# A helical minibinder against a Bacteroidota PKD domain-containing protein

Target sequence: MRNLLIVLFISSLALSGITCKKTTESIVDCTIQSLTAGMHADLDSETPNLMHFKFYITLTDDFTLDHNINWDFGNGVKLVSDTAVDYTYPQSGTYEASATYTLKKGSGSCTSSTTKHIVIP

Starting binder, 69 residues: SPFSEEQLRLLRLMFRAARHLRDNRGDGEFRRKRELFRQVAEIVKRRMLRSVPPELVFEVFREIFEIVQ

Structure prediction before any mutation:
């Protein structure tokens, strides 16, 4: 799937007769930056089922993070918030939480996600 | 240097990512990230082979992959 997306970008720009180094470099750079992305999820010690989520990424040089993170708590609940968000799960269980984020470099951008397995005892 | 400035920038970024992966082997996404790293590294290596002597490219990427192993 991912190699197909790279080929589609290159093919689309080749139709214009212009080499797409800029787009291809953005995908490579974004993929490398995304390797440092993750989240912490810490269960609150006092409030039942309250999870403290924190998105983190180590960016270099010209990259910036869009602070509108698309949070999915793995139970059908989604919201847009900053890099830190608190969520109280209505039920115990296991969930796959995800954070979908956008990186910007110059005029280009890329979107990726990171996931974490959540256990609410 | 036989590497262009852009190639050196990419290599520095690759080394930084490799060190991050080495330091975070316990990450639940480690296997996925290592596979993504391998795929990106192959793309970058193939591009550098177009303009950089192969022995230099293979040596640099051998060093990069040794960090992650």

The site centers on a helical stretch of the target from T24 to T36, flanked by an N-terminal helix, loop residues T58 and T60, and a strand carrying T114 and T115. The binder meets it with helices 1 and 2.

Every structure and binding effect here is computed rather than measured. Each candidate is made from, and compared with, the best design so far, called the reference. Mutations are always in the binder, and target residues are labeled as such.

## Helix 2 and its surroundings

Introduce E29W and Q39N, and the prediction is a large decline in binding. In the reference, E29 hydrogen-bonds to target T114 and the backbone of T115, while Q39 has no steady partner. The candidate cannot be placed confidently on the target. Losing the glutamate is a plausible cause, but this pair cannot separate the two mutations.

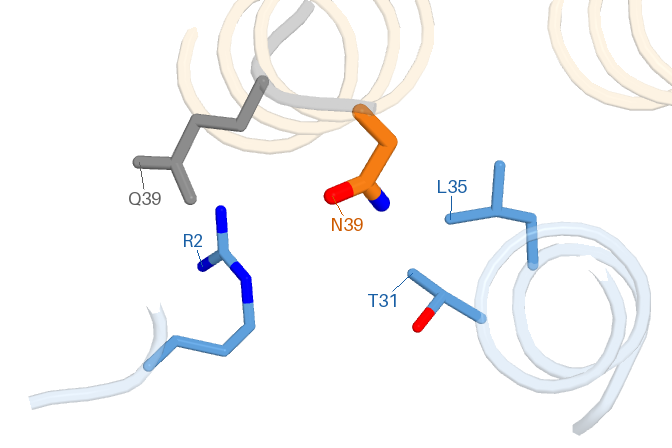
Q39N laid onto the earlier pose near target R2, T31 and L35, with the old side chain gray, the new one orange and target residues blue. Throughout, dashed lines are the polar contacts of just the one model drawn; the text follows the consensus of the predictions, so the two can differ.

In the K33H and R47L variant, the binder's predicted hold is much weaker. K33 normally lies against target L35 and hydrogen-bonds to the backbone of target L35 and A37, whereas R47 only grazes target V28. No reliable pose emerges. Histidine may lack lysine's reach, though R47L could also contribute.

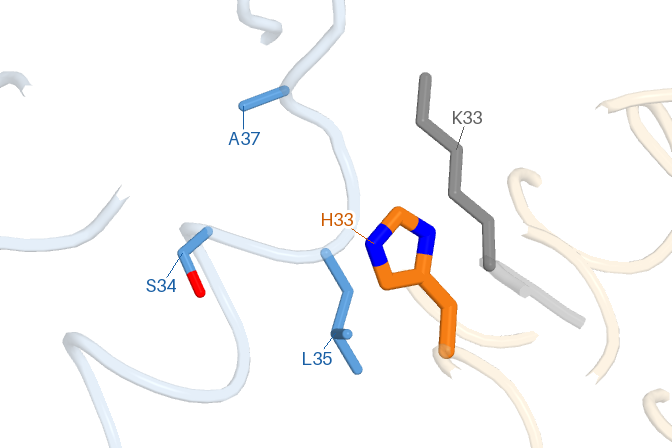
K33H with target S34, L35 and A37.

The next candidate combines R9K and V44Y, and its predicted binding is far weaker than the reference's. Y44 packs against target V28 and hydrogen-bonds to target V28 and D29, where valine hardly made contact. But K9 does not keep arginine's salt bridge to target D29, and the pose shifts. New contacts need not add up to a better design.

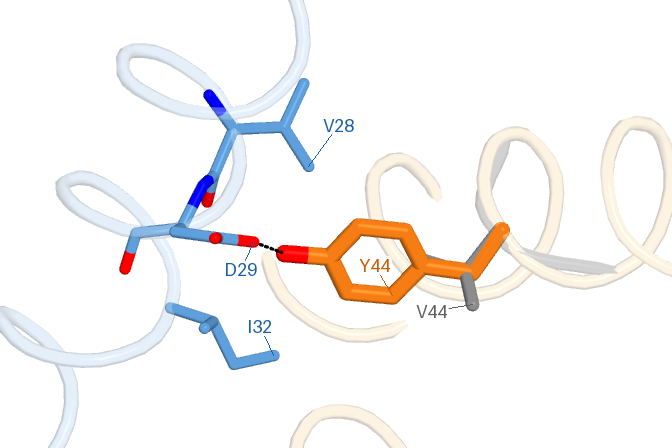
V44Y with target V28, D29 and I32, the old binder laid onto the new pose.

E29S probably binds much more loosely than the reference. Serine only brushes target T114 and T115, and K33 loses its hydrogen bond to the target L35 backbone. This single mutation suggests that being polar is not enough at position 29: the side chain must also reach the strand.

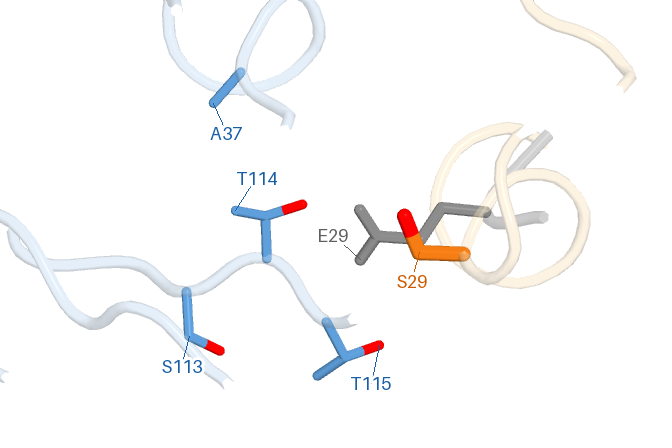
E29S with target A37, S113, T114 and T115.

## Around target L35

Predicted binding strength with R16P and L36F is far lower than for the reference. R16 originally rests against target T60 and L36 against target L35, but the candidate has no dependable pose. Proline can disrupt helix 1, and phenylalanine may crowd the interface. Either could be responsible.

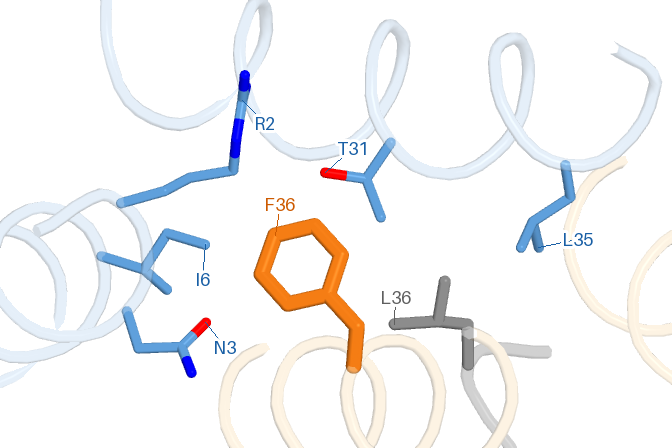
L36F with target R2, N3, I6, T31 and L35.

Computed affinity after E6I and F37W stands far below that of the reference. Isoleucine removes a negative charge near target E25 and D29, tryptophan still packs against target L35, and R9 gains a salt bridge to target D62. These changes look harmless or helpful, so the contacts do not explain the result.

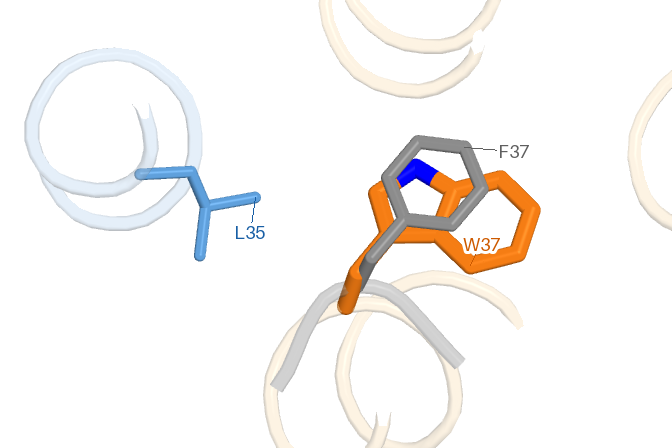
F37W with target L35.

Introduce A17N and what you get is a steep predicted decline in binding. Alanine only skims target I32 and L35, while asparagine presses against both. The pose shifts, and K33 loses its hydrogen bond to the target L35 backbone. A larger, polar amide probably fits poorly against these two hydrocarbon side chains.

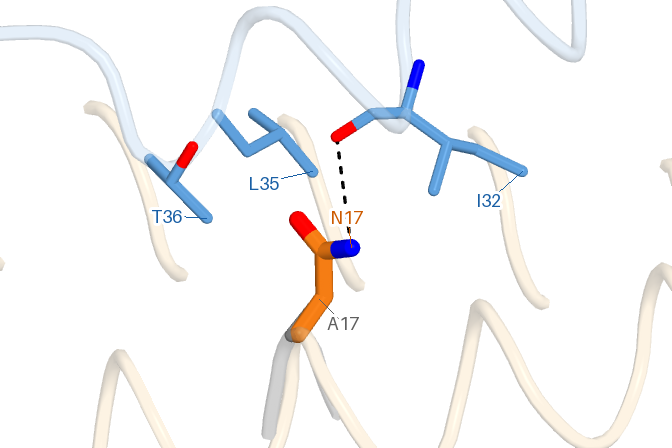
A17N with target I32, L35 and T36.

## The polar rim and the neighboring leucine contact

In the R9N variant, the modelled hold on the target is weaker. Short, neutral asparagine finds no steady partner, so the salt bridge to target D29 disappears and the pose shifts. That bridge appears to be worth the cost of placing arginine near the like-charged target K105.

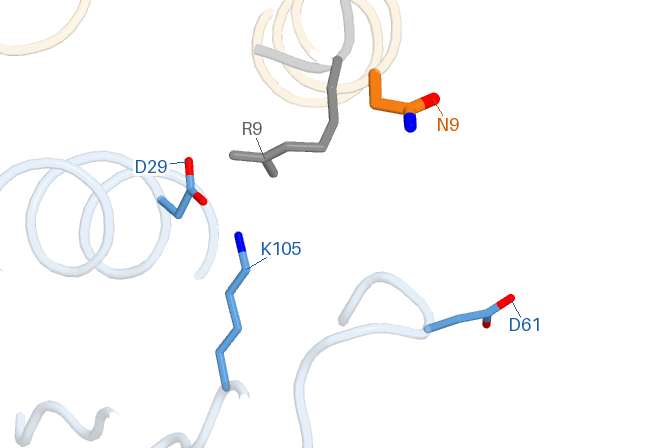
R9N with target D29, D61 and K105.

For E29K, predicted binding is much weaker than that of the reference. Reversing the charge removes the hydrogen bonds to target T114 and T115 and puts a positive group near target K116, again with a shifted pose. Together with E29S, this suggests that the position needs both reach and a hydrogen-bond acceptor.

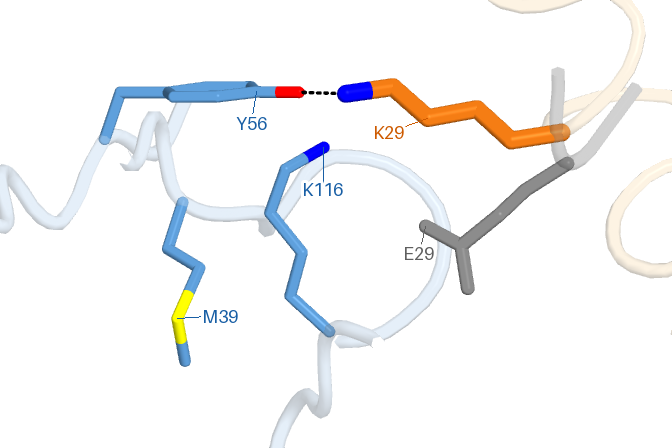
E29K with target M39, Y56 and K116, the old binder laid onto the new pose.

R16N is probably indistinguishable from the reference in binding. It trades packing against target T60 for a hydrogen bond to the target T58 backbone, and A17 settles against target L35. Arginine seems dispensable here, but with no clear gain the mutation is not kept.

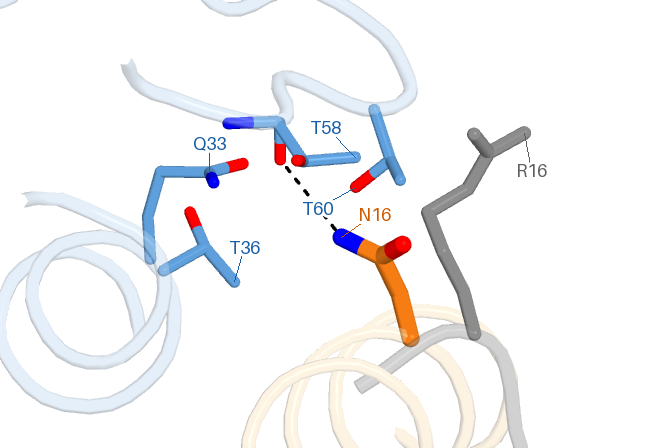
R16N with target Q33, T36, T58 and T60.

Binding strength for L36W is predicted to be far lower than for the reference. Replacing the leucine that lies against target L35 leaves no trustworthy pose. The earlier candidate containing L36F had the same problem, which suggests there is little room for an aromatic ring.

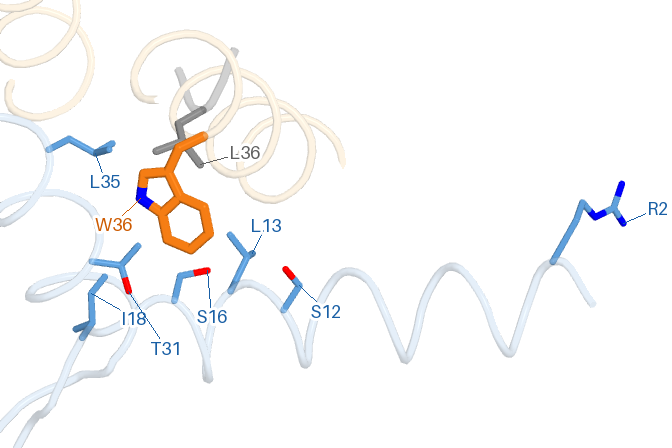
L36W with target R2, S12, L13, S16, I18, T31 and L35.

Predicted affinity after R9V stands far below that of the reference. Valine cannot pair with target D29 and makes no lasting contact. Every replacement at position 9 has lost this salt bridge. The contacts do not show why valine fares worse than asparagine.

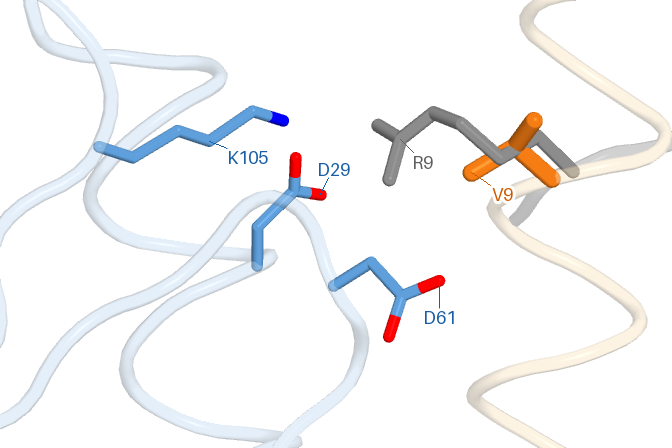
R9V with target D29, D61 and K105.

## Along the target helix near I32

Introduce K33W and predicted binding drops sharply. The binder adopts a different pose, with tryptophan against target V28 and hydrogen-bonded to target D29, in place of lysine's contacts with target L35 and A37. As with histidine, a ring seems a poor substitute for a flexible chain whose amine can reach backbone carbonyls.

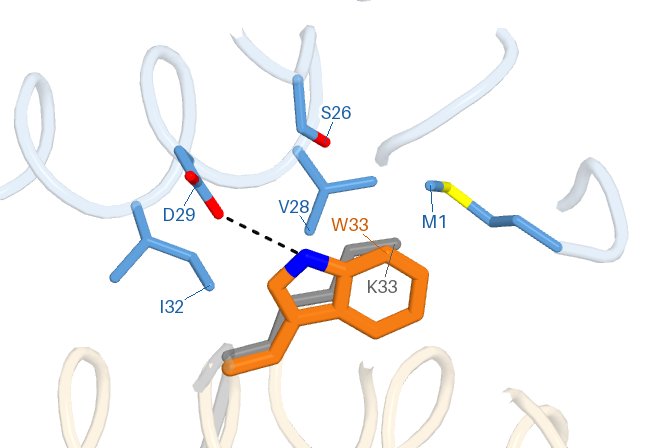
K33W with target M1, S26, V28, D29 and I32, the old binder laid onto the new pose.

In the L10N variant, the predicted hold is weaker. Leucine lightly touches target V28 and D29, and asparagine lightly touches target D29 and I32. Contacts even appear elsewhere, including a salt bridge from R9 to target D62, so they offer no clear explanation. Leucine may help by shielding the nonpolar patch or stabilizing helix 1.

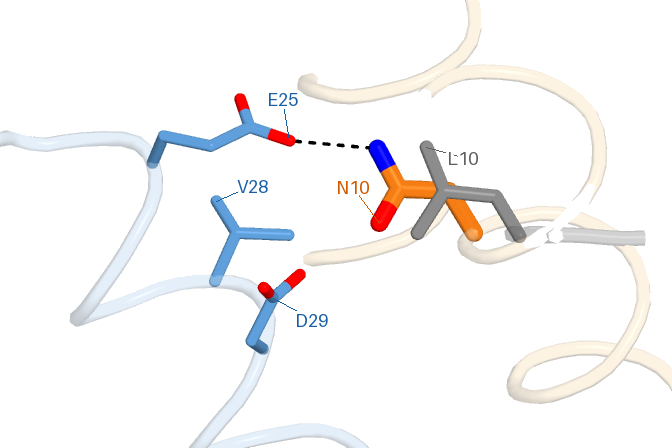
L10N with target E25, V28 and D29.

For L13M, computed binding is stronger than that of the reference. Methionine keeps leucine's packing against target I32 and also reaches target D29, while A17 closes onto target L35. The longer, flexible chain probably fits this surface better, even though K33 loses its hydrogen bond to the target L35 backbone. L13M is carried forward in the new reference.

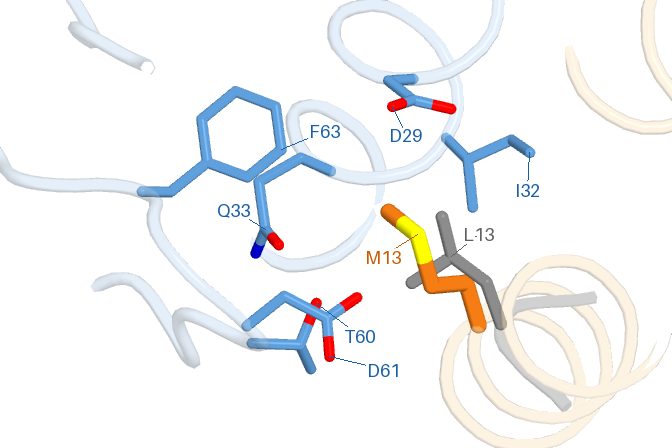
L13M with target D29, I32, Q33, T60, D61 and F63.

V40H probably binds far more loosely than this reference. Valine packs against target V28, T31 and I32. Histidine keeps the first two but loses target I32, and A17 no longer packs against target L35. A bulkier, polar ring likely disturbs a close nonpolar fit.

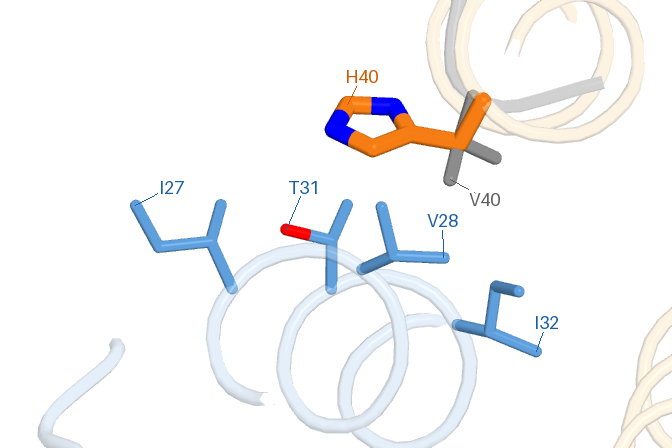
V40H with target I27, V28, T31 and I32.

Predicted binding strength with M14L and R16I is higher than for the reference. L14 packs against target I32, as methionine did. I16 only grazes target T36, T58 and T60, whereas arginine packed against the last two. The contacts do not explain the gain, and neither mutation can be credited alone. Both are kept.

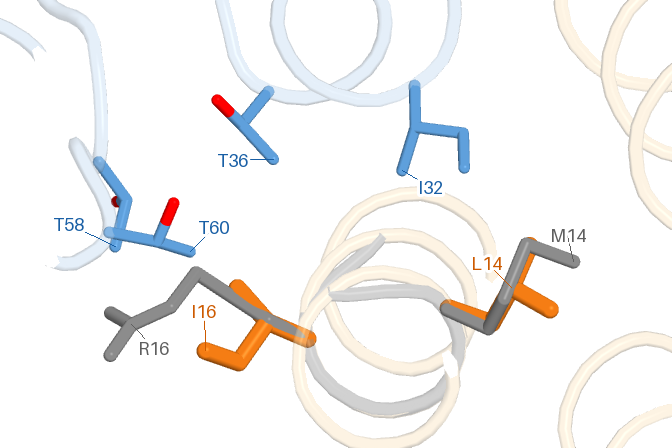
R16I and M14L with target I32, T36, T58 and T60, the old binder laid onto the new pose.

## The assembled interface

The best design carries L13M, M14L and R16I. It is predicted to bind better than the starting binder, with a confidently modelled interface.

Final sequence: SPFSEEQLRLLRMLFIAARHLRDNRGDGEFRRKRELFRQVAEIVKRRMLRSVPPELVFEVFREIFEIVQ

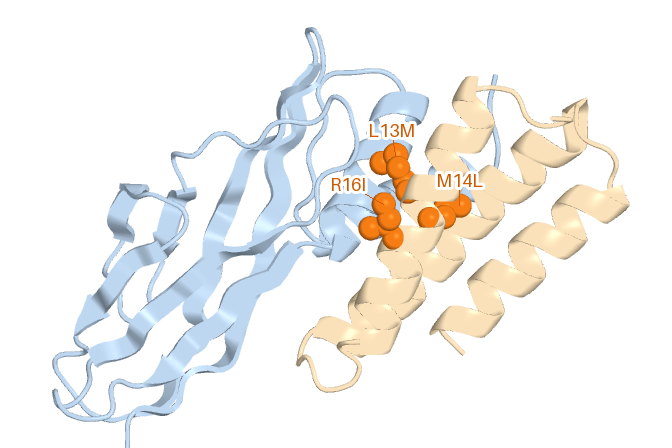
The final complex, with the target pale blue, the binder pale orange and side chains that differ from the start as orange spheres.

## What this target wants from a binder

The predictions favor a closely fitted nonpolar face over target V28, T31, I32 and L35. On helix 1, that means methionine at 13, leucine or methionine at 14, and a small alanine at 17, with leucine retained at 10. On helix 2, it means L36, F37 and a compact V40. In the final model, V40 and I43 also meet target F9.

Around that face, the predictions favor long, charged side chains: R9 for target D29, E29 for target T114 and T115, and K33 for the target A37 backbone. H20 and Q39 add hydrogen bonds to target T58 and S12, respectively. Position 16 is more forgiving, accepting asparagine or, alongside M14L, isoleucine.

They disfavor shortening R9 or E29, reversing the charge at 29, placing bulky rings at 33, 36 or 40, and putting asparagine at 10 or 17. Extra contacts alone are a poor guide, especially when the pose moves to make them.